Fitting a helical minibinder to biotin carboxyl carrier protein

A surface that mixes aromatic rings, exposed backbone and charged side chains poses a chemical problem: a partner must cover the nonpolar parts while compensating the polar groups for the water they lose. The strands and loops of the target, a bacterial biotin carboxyl carrier protein of acetyl-CoA carboxylase, presented such a surface to an 83-residue minibinder. All structures and effects on binding described here were computational predictions, not measurements.

Target sequence: MTFKEIQDLIKLMDKSNLSEFSFKTETYEVKIKGPRSYAPTMLTTAVPSMPVAMPTQAAVTAQTSSAQEGPRAEDAAPKAAAEKLIEIKSPMVGTFYRSSAPDKPAFVSVGDSVQKGSVVCIIEAMKLFNEIESEFAGKIVKVLVEDASPVEYDQVLFLVEP

Starting binder: SRAAIMRALRQLRMGVLMHIREEGLPEEDEDRIMGIVDEAIGSPSYSAQIRLVEELLRRYGHKLSPSDRRRAREVIARIRRAQ

Backbone model:
Amino acid sequence: MTFKEIQDLIKLMDKSNLSEFSFKTETYEVKIKGPRSYAPTMLTTAVPSMPVAMPTQAAVTAQTSSAQEGPRAEDAAPKAAAEKLIEIKSPMVGTFYRSSAPDKPAFVSVGDSVQKGSVVCIIEAMKLFNEIESEFAGKIVKVLVEDASPVEYDQVLFLVEP
Amino acid sequence: SRAAIMRALRQLRMGVLMHIREEGLPEEDEDRIMGIVDEAIGSPSYSAQIRLVEELLRRYGHKLSPSDRRRAREVIARIRRAQ
């Protein structure tokens, strides 16, 4: 395998959606990881929440062992999301847009009522605009994502009060 | 800030793409115009971003909507203020 072929693979991976590539032969092994391959690390430790605050509060104790069940803190959850609110989640990875064009008003705003099948946003991937429809009727309580921001699969976009 | 610049670039991208498709511009024009916009979004350098958006306006401004041209100028201004 030539150096040129390796460079071509890196370029292909950079242009494609691949987050990880591995290739192994009898004489050598090549493994290439893209930035997306550690998305869980960023989401679970840095952004979501609690990477530094939890472990540093004096007692670096059970944070690892109990991180699963107890810490979900479902009790204090603003449950604003949990009580009667329904989450509209992104069905795909892409860029979130609140309107069909930058100059147009958003499909929905906080306080707007939506019906089942109402378009609430667009998720754009690879120049394809995917209109996301509400699966529920109700009132938009909160918009959790800024316009023109990247979103991930199952990322919560809206909170709806039925 | 950098987050605001990136949002403005993505909004520009959306407007430009929608306009190109509404006008039915040739695929070659879409590829070239969107290539410049996407390169600006992927650029780590403010100076490269400014050059790319200025090139967009200079070479393809006549193919952009008035709104898109305003957006592009706003992006340039935001980047210059952030430097």

Each mutant was made from, and compared with, the best design so far, called the template. The first carried Arg7Glu in the binder's first helix, where Arg7 had no assignable partners because the starting design could not be placed reliably on the target. This mutant ranked lower. Its placement was also uncertain, so no contact explained the result.

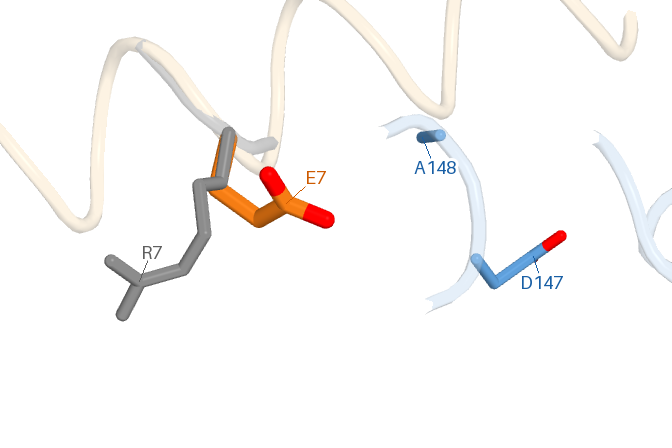
Arg7Glu near target Asp147 and Ala148, with the old side chain gray, the new one orange and target residues blue. In every panel, a dashed line is a polar contact in that particular model; some don't hold up in repeat predictions, and the text doesn't count them.

Arg21Phe put an aromatic ring farther along the same helix, replacing another arginine of unknown contacts. Predicted binding was weaker. There was still no dependable arrangement to interpret, and the starting design remained the template.

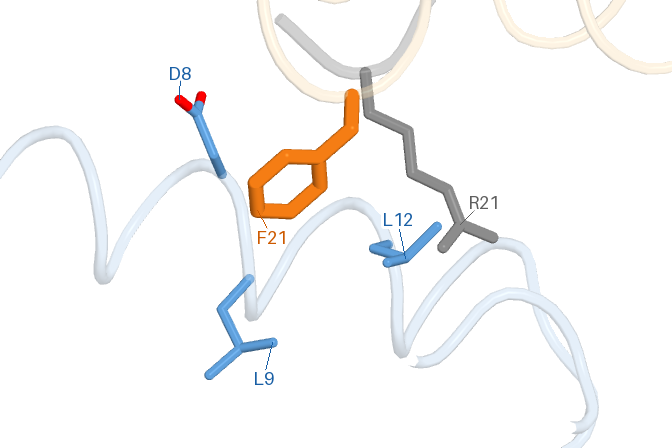
Arg21Phe, overlaid on the mutant's pose, with target Asp8, Leu9 and Leu12.

Met18Leu exchanged a flexible side chain in the first helix, likewise without defined partners, for a branched one. The mutant ranked far higher and became the template. The binder now took a definite position, with Leu18 against target Ala101 and Phe129. Leucine may have fitted this nonpolar patch better, with less freedom of motion to lose on burial.

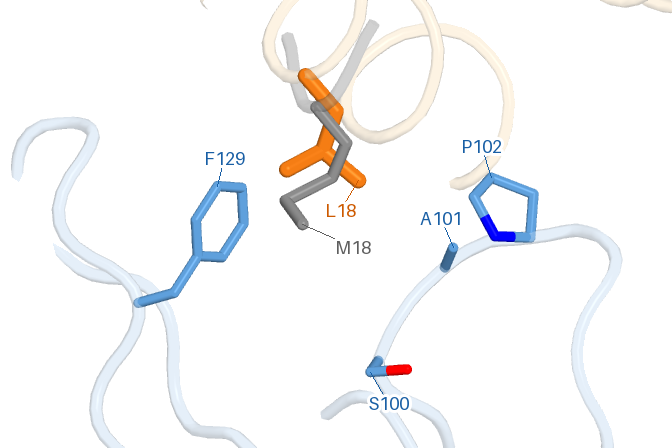
Met18Leu with target Ser100, Ala101, Pro102 and Phe129.

One helical turn away, Met14Tyr altered a residue that lay against target Tyr97, Ser100, Ala101, Pro102 and Phe129. Predicted affinity was higher, and the change was carried forward. Tyr14 kept those neighbors and added hydrogen bonds to the target backbone at Ser99 and Ser100, while binder Arg10 gained one to the backbone of target Ala148. Tyrosine probably suited the site because its ring covered nonpolar surface while its hydroxyl reached polar backbone.

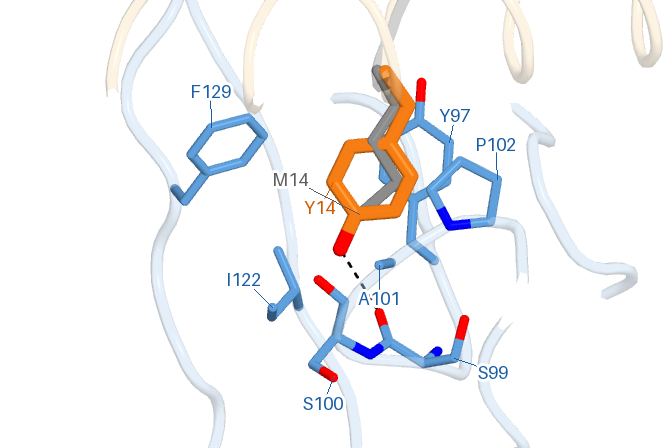
Met14Tyr among target Tyr97, Ser99, Ser100, Ala101, Pro102 and Phe129.

Pro44Tyr fell in a binder loop, where the proline made no lasting contact with the target. Predicted binding was essentially unchanged, and the template kept its proline. The tyrosine found no steady partner either, which presumably explained its lack of effect.

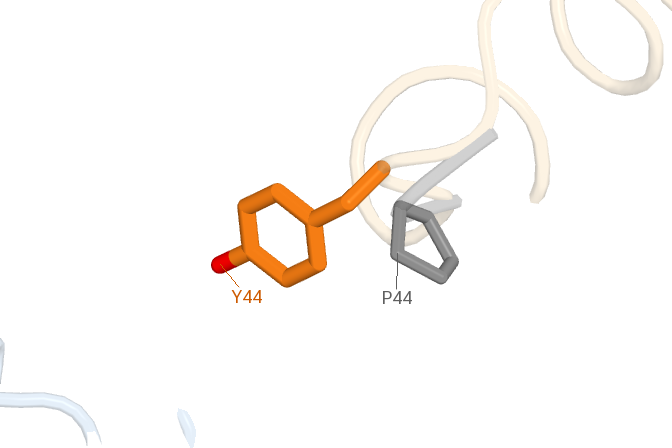
Pro44Tyr, with no target residue near enough to be drawn.

Tyr14Asp placed a short acid where the tyrosine had touched target Tyr97, Phe129 and the loop from Ser99 to Pro102. By the model, this mutant was far less likely to bind. It could no longer be positioned with confidence. Aspartate probably left nonpolar surface uncovered and introduced a charge that was costly to bury.

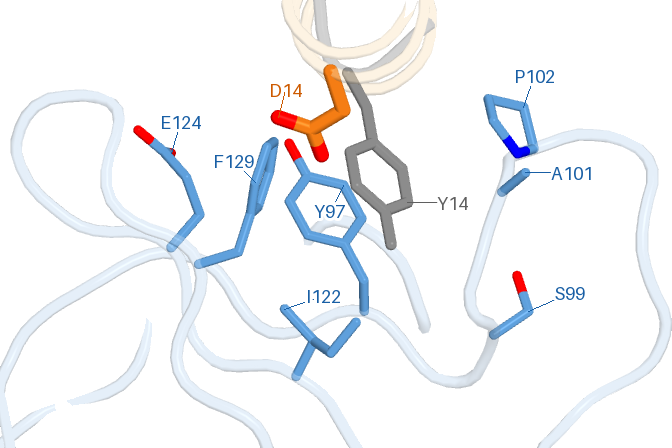
Tyr14Asp, overlaid on the template's pose, with target Tyr97, Ser99, Pro102 and Phe129.

Tyr14Arg replaced the same ring, and its bonds to the target loop, with a long basic side chain. The mutant was predicted to bind more weakly. Arg14 retained most of the packing and hydrogen bonded to target Ser99, but lost contact with Ser100. Binder Arg7 and Gln11 newly touched target Ala148 and Tyr97, respectively. Arginine apparently imitated tyrosine's reach without matching the fit of its ring and hydroxyl.

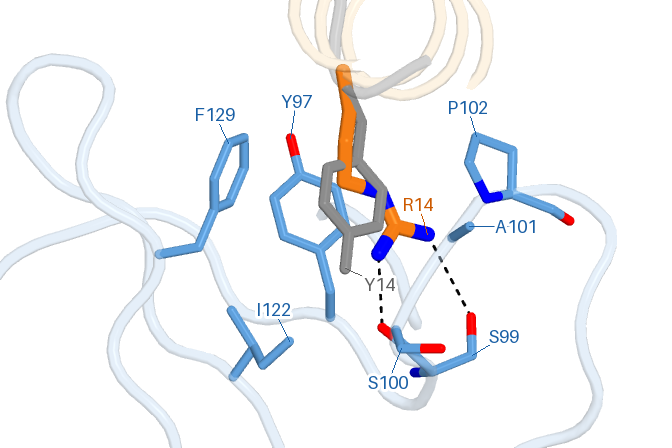
Tyr14Arg with target Tyr97, Ser99, Ser100, Pro102 and Phe129.

In the second helix, Glu30Lys reversed the charge of a residue that only grazed target Lys127. Predicted affinity was much lower. Lys30 had no persistent target contact, although binder Leu17 now met target Glu124. The change may have turned an attraction to Lys127 into a repulsion, since charges act on each other even without close packing.

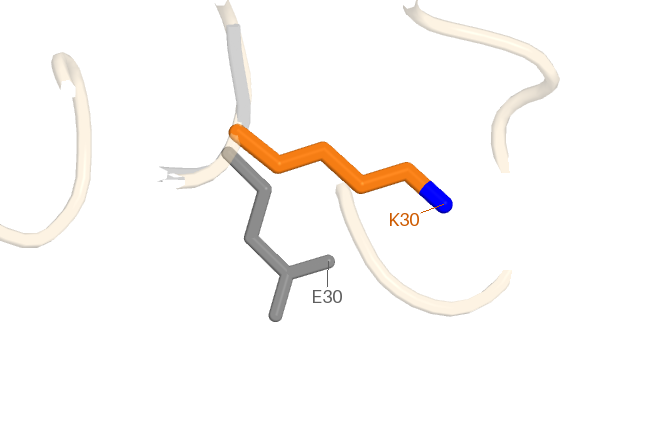
Glu30Lys, with no target residue close enough to appear.

Arg21Gln put a neutral amide in place of an arginine that, in this template, hydrogen bonded to the backbone of target Lys127. It ranked far lower. Gln21 kept that bond, and binder Leu17 again reached target Glu124, so the contacts did not account for the drop. Arginine's charge or length may have mattered beyond the bond itself.

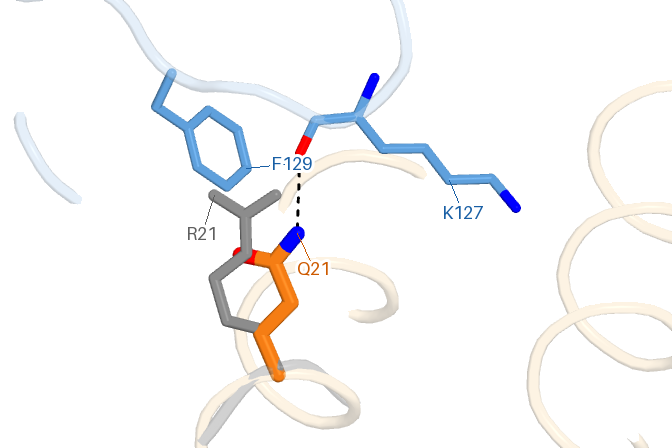
Arg21Gln with target Lys127 and Phe129.

Glu30Leu made the glutamate at the edge of target Lys127 nonpolar. Predicted binding was much weaker. Leu30 rested against Lys127 and binder Leu17 against target Glu124, but binder Arg7 lost its salt bridge to target Glu146, and binder Arg10 its hydrogen bonds to target Tyr97 and Ala148. Both replacements of Glu30 had removed a negative charge, suggesting that the charge was worth more here than added packing.

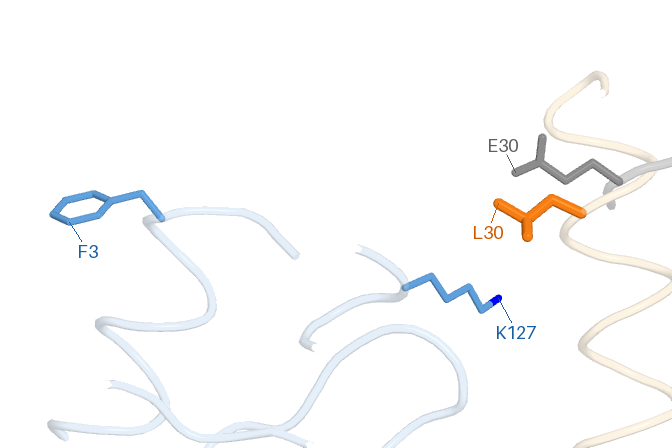
Glu30Leu with target Phe3 and Lys127.

In the fourth helix, Arg71Lys shortened a residue that leaned on target Pro102 and formed a salt bridge with Asp103. The model judged this mutant far less likely to bind. Lys71 preserved the bridge but not the proline contact, and binder Arg10 lost its bond to target Ala148. Arginine's broad, flat guanidinium group probably supplied packing that an amine of equal charge could not.

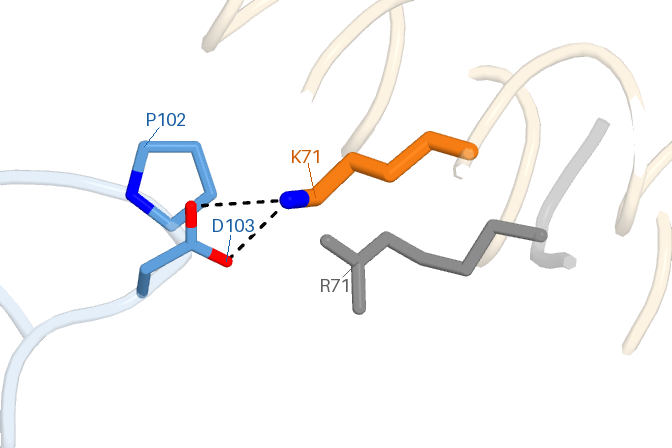
Arg71Lys with target Pro102 and Asp103.

Arg21Ile substituted a branched hydrocarbon for the side chain bonded to the backbone of target Lys127. Predicted affinity fell sharply. Ile21 touched target Phe129 instead, and the interface shifted: binder Arg13, Tyr14 and Leu17 gained contacts, while Arg10, Gln11 and Met34 lost some. Phenylalanine, glutamine and isoleucine had each ranked below arginine here, consistent with a preference for a long, positively charged hydrogen bond donor.

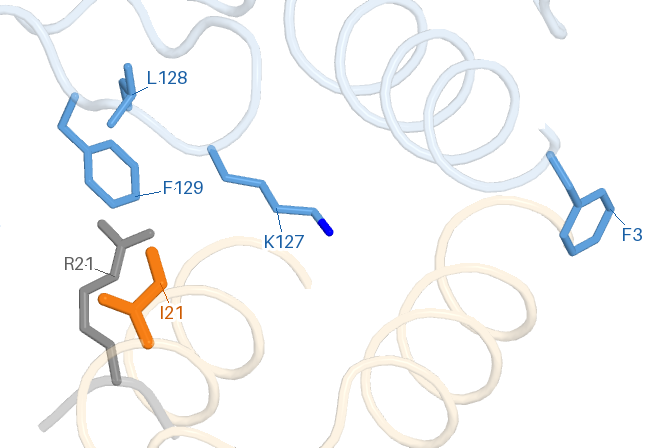
Arg21Ile with target Phe3, Lys127, Leu128 and Phe129.

Arg13Met, in the first helix, gave an uncharged side chain to a position that had formed a salt bridge with target Glu124. This mutant ranked far below the template. No reliable binding arrangement remained, which suggested that the ion pair had helped to set the helix in place.

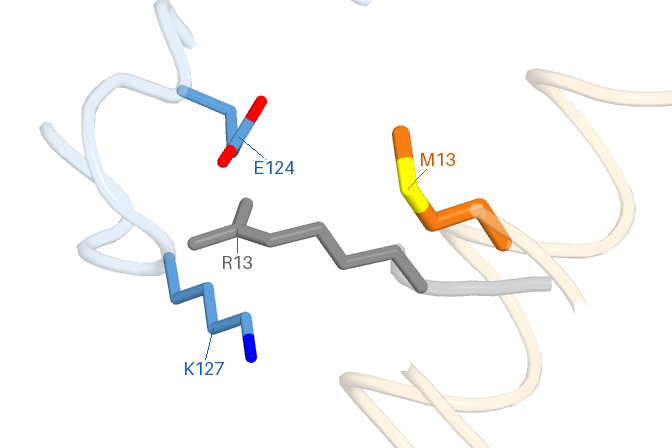
Arg13Met with target Glu124 and Lys127.

Arg10Lys changed a first-helix residue that hydrogen bonded through its own backbone to target Tyr97, and that both touched target Ala148 and bonded to its backbone. The mutant was predicted to bind much more weakly. Lys10 still touched Ala148 but made neither bond. Binder Gln11 also left Ala148, while Leu17 met target Glu124. With charge conserved, the likely cause was the loss of arginine's reach and hydrogen bonding geometry.

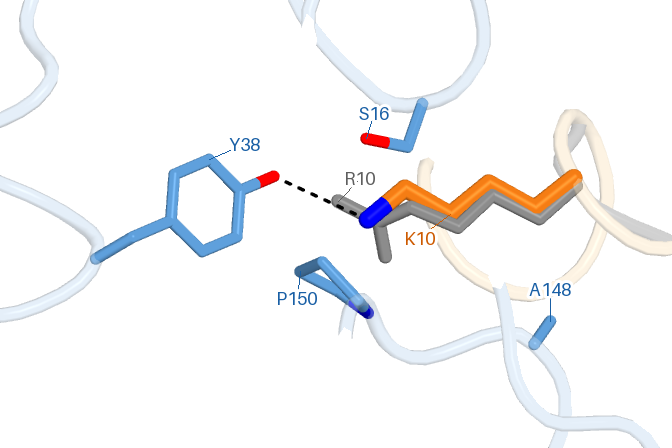
Arg10Lys with target Ser16, Tyr38, Ala148 and Pro150.

Gln11Arg altered the adjacent residue, which lay against target Pro102 and Ala148 and hydrogen bonded to Asp147. Predicted binding was stronger, and the mutant became the template. Arg11 gave up that packing but formed a salt bridge with Asp147, and binder Arg7 settled against target Ala148. A positive charge probably complemented this acidic loop better than a neutral amide had.

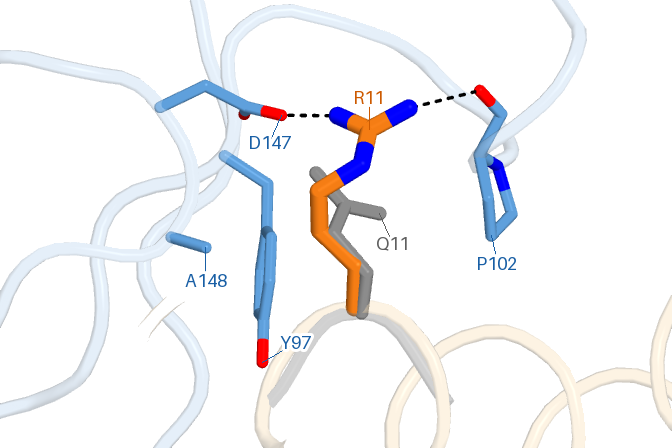
Gln11Arg with target Tyr97, Pro102, Asp147 and Ala148.

The best design overall thus combined Met18Leu, Met14Tyr and Gln11Arg. It ranked far higher than the starting binder, and its interface was predicted with confidence.

Final binder: SRAAIMRALRRLRYGVLLHIREEGLPEEDEDRIMGIVDEAIGSPSYSAQIRLVEELLRRYGHKLSPSDRRRAREVIARIRRAQ

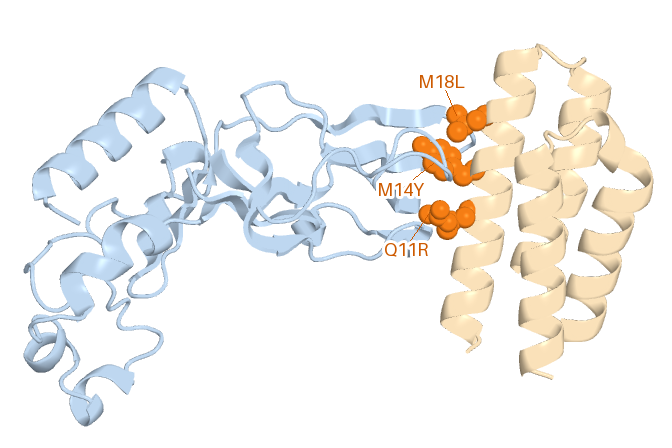
The final complex, with the target pale blue, the binder pale orange and side chains that differ from the start as orange spheres.

For this target, the predictions favored a first helix with an uncharged center bordered by arginines. At the center, binder position 14 was best served by tyrosine, which packed against target Tyr97, Pro102 and Phe129 while bonding to the backbone of Ser99 and Ser100. Position 18 favored leucine against target Ala101 and Phe129. Around them, binder Arg7, Arg11 and Arg13 paired with target Glu146, Asp147 and Glu124, respectively, and Arg10 and Arg21 bonded to the target backbone at Ala148 and Lys127.

On the other helices, the predictions favored an acid at binder position 30, which formed a salt bridge with target Lys127 in the final design, and arginine at 71 against target Pro102 and Asp103. Binder Met34 and Ser67 also contacted target Lys127 and Asp103, respectively, but were never varied. The predictions argued against placing a charge at position 14, neutralizing or reversing the surrounding charges, and treating lysine as a substitute for arginine at positions 10 and 71, where shape appeared to matter as well as charge.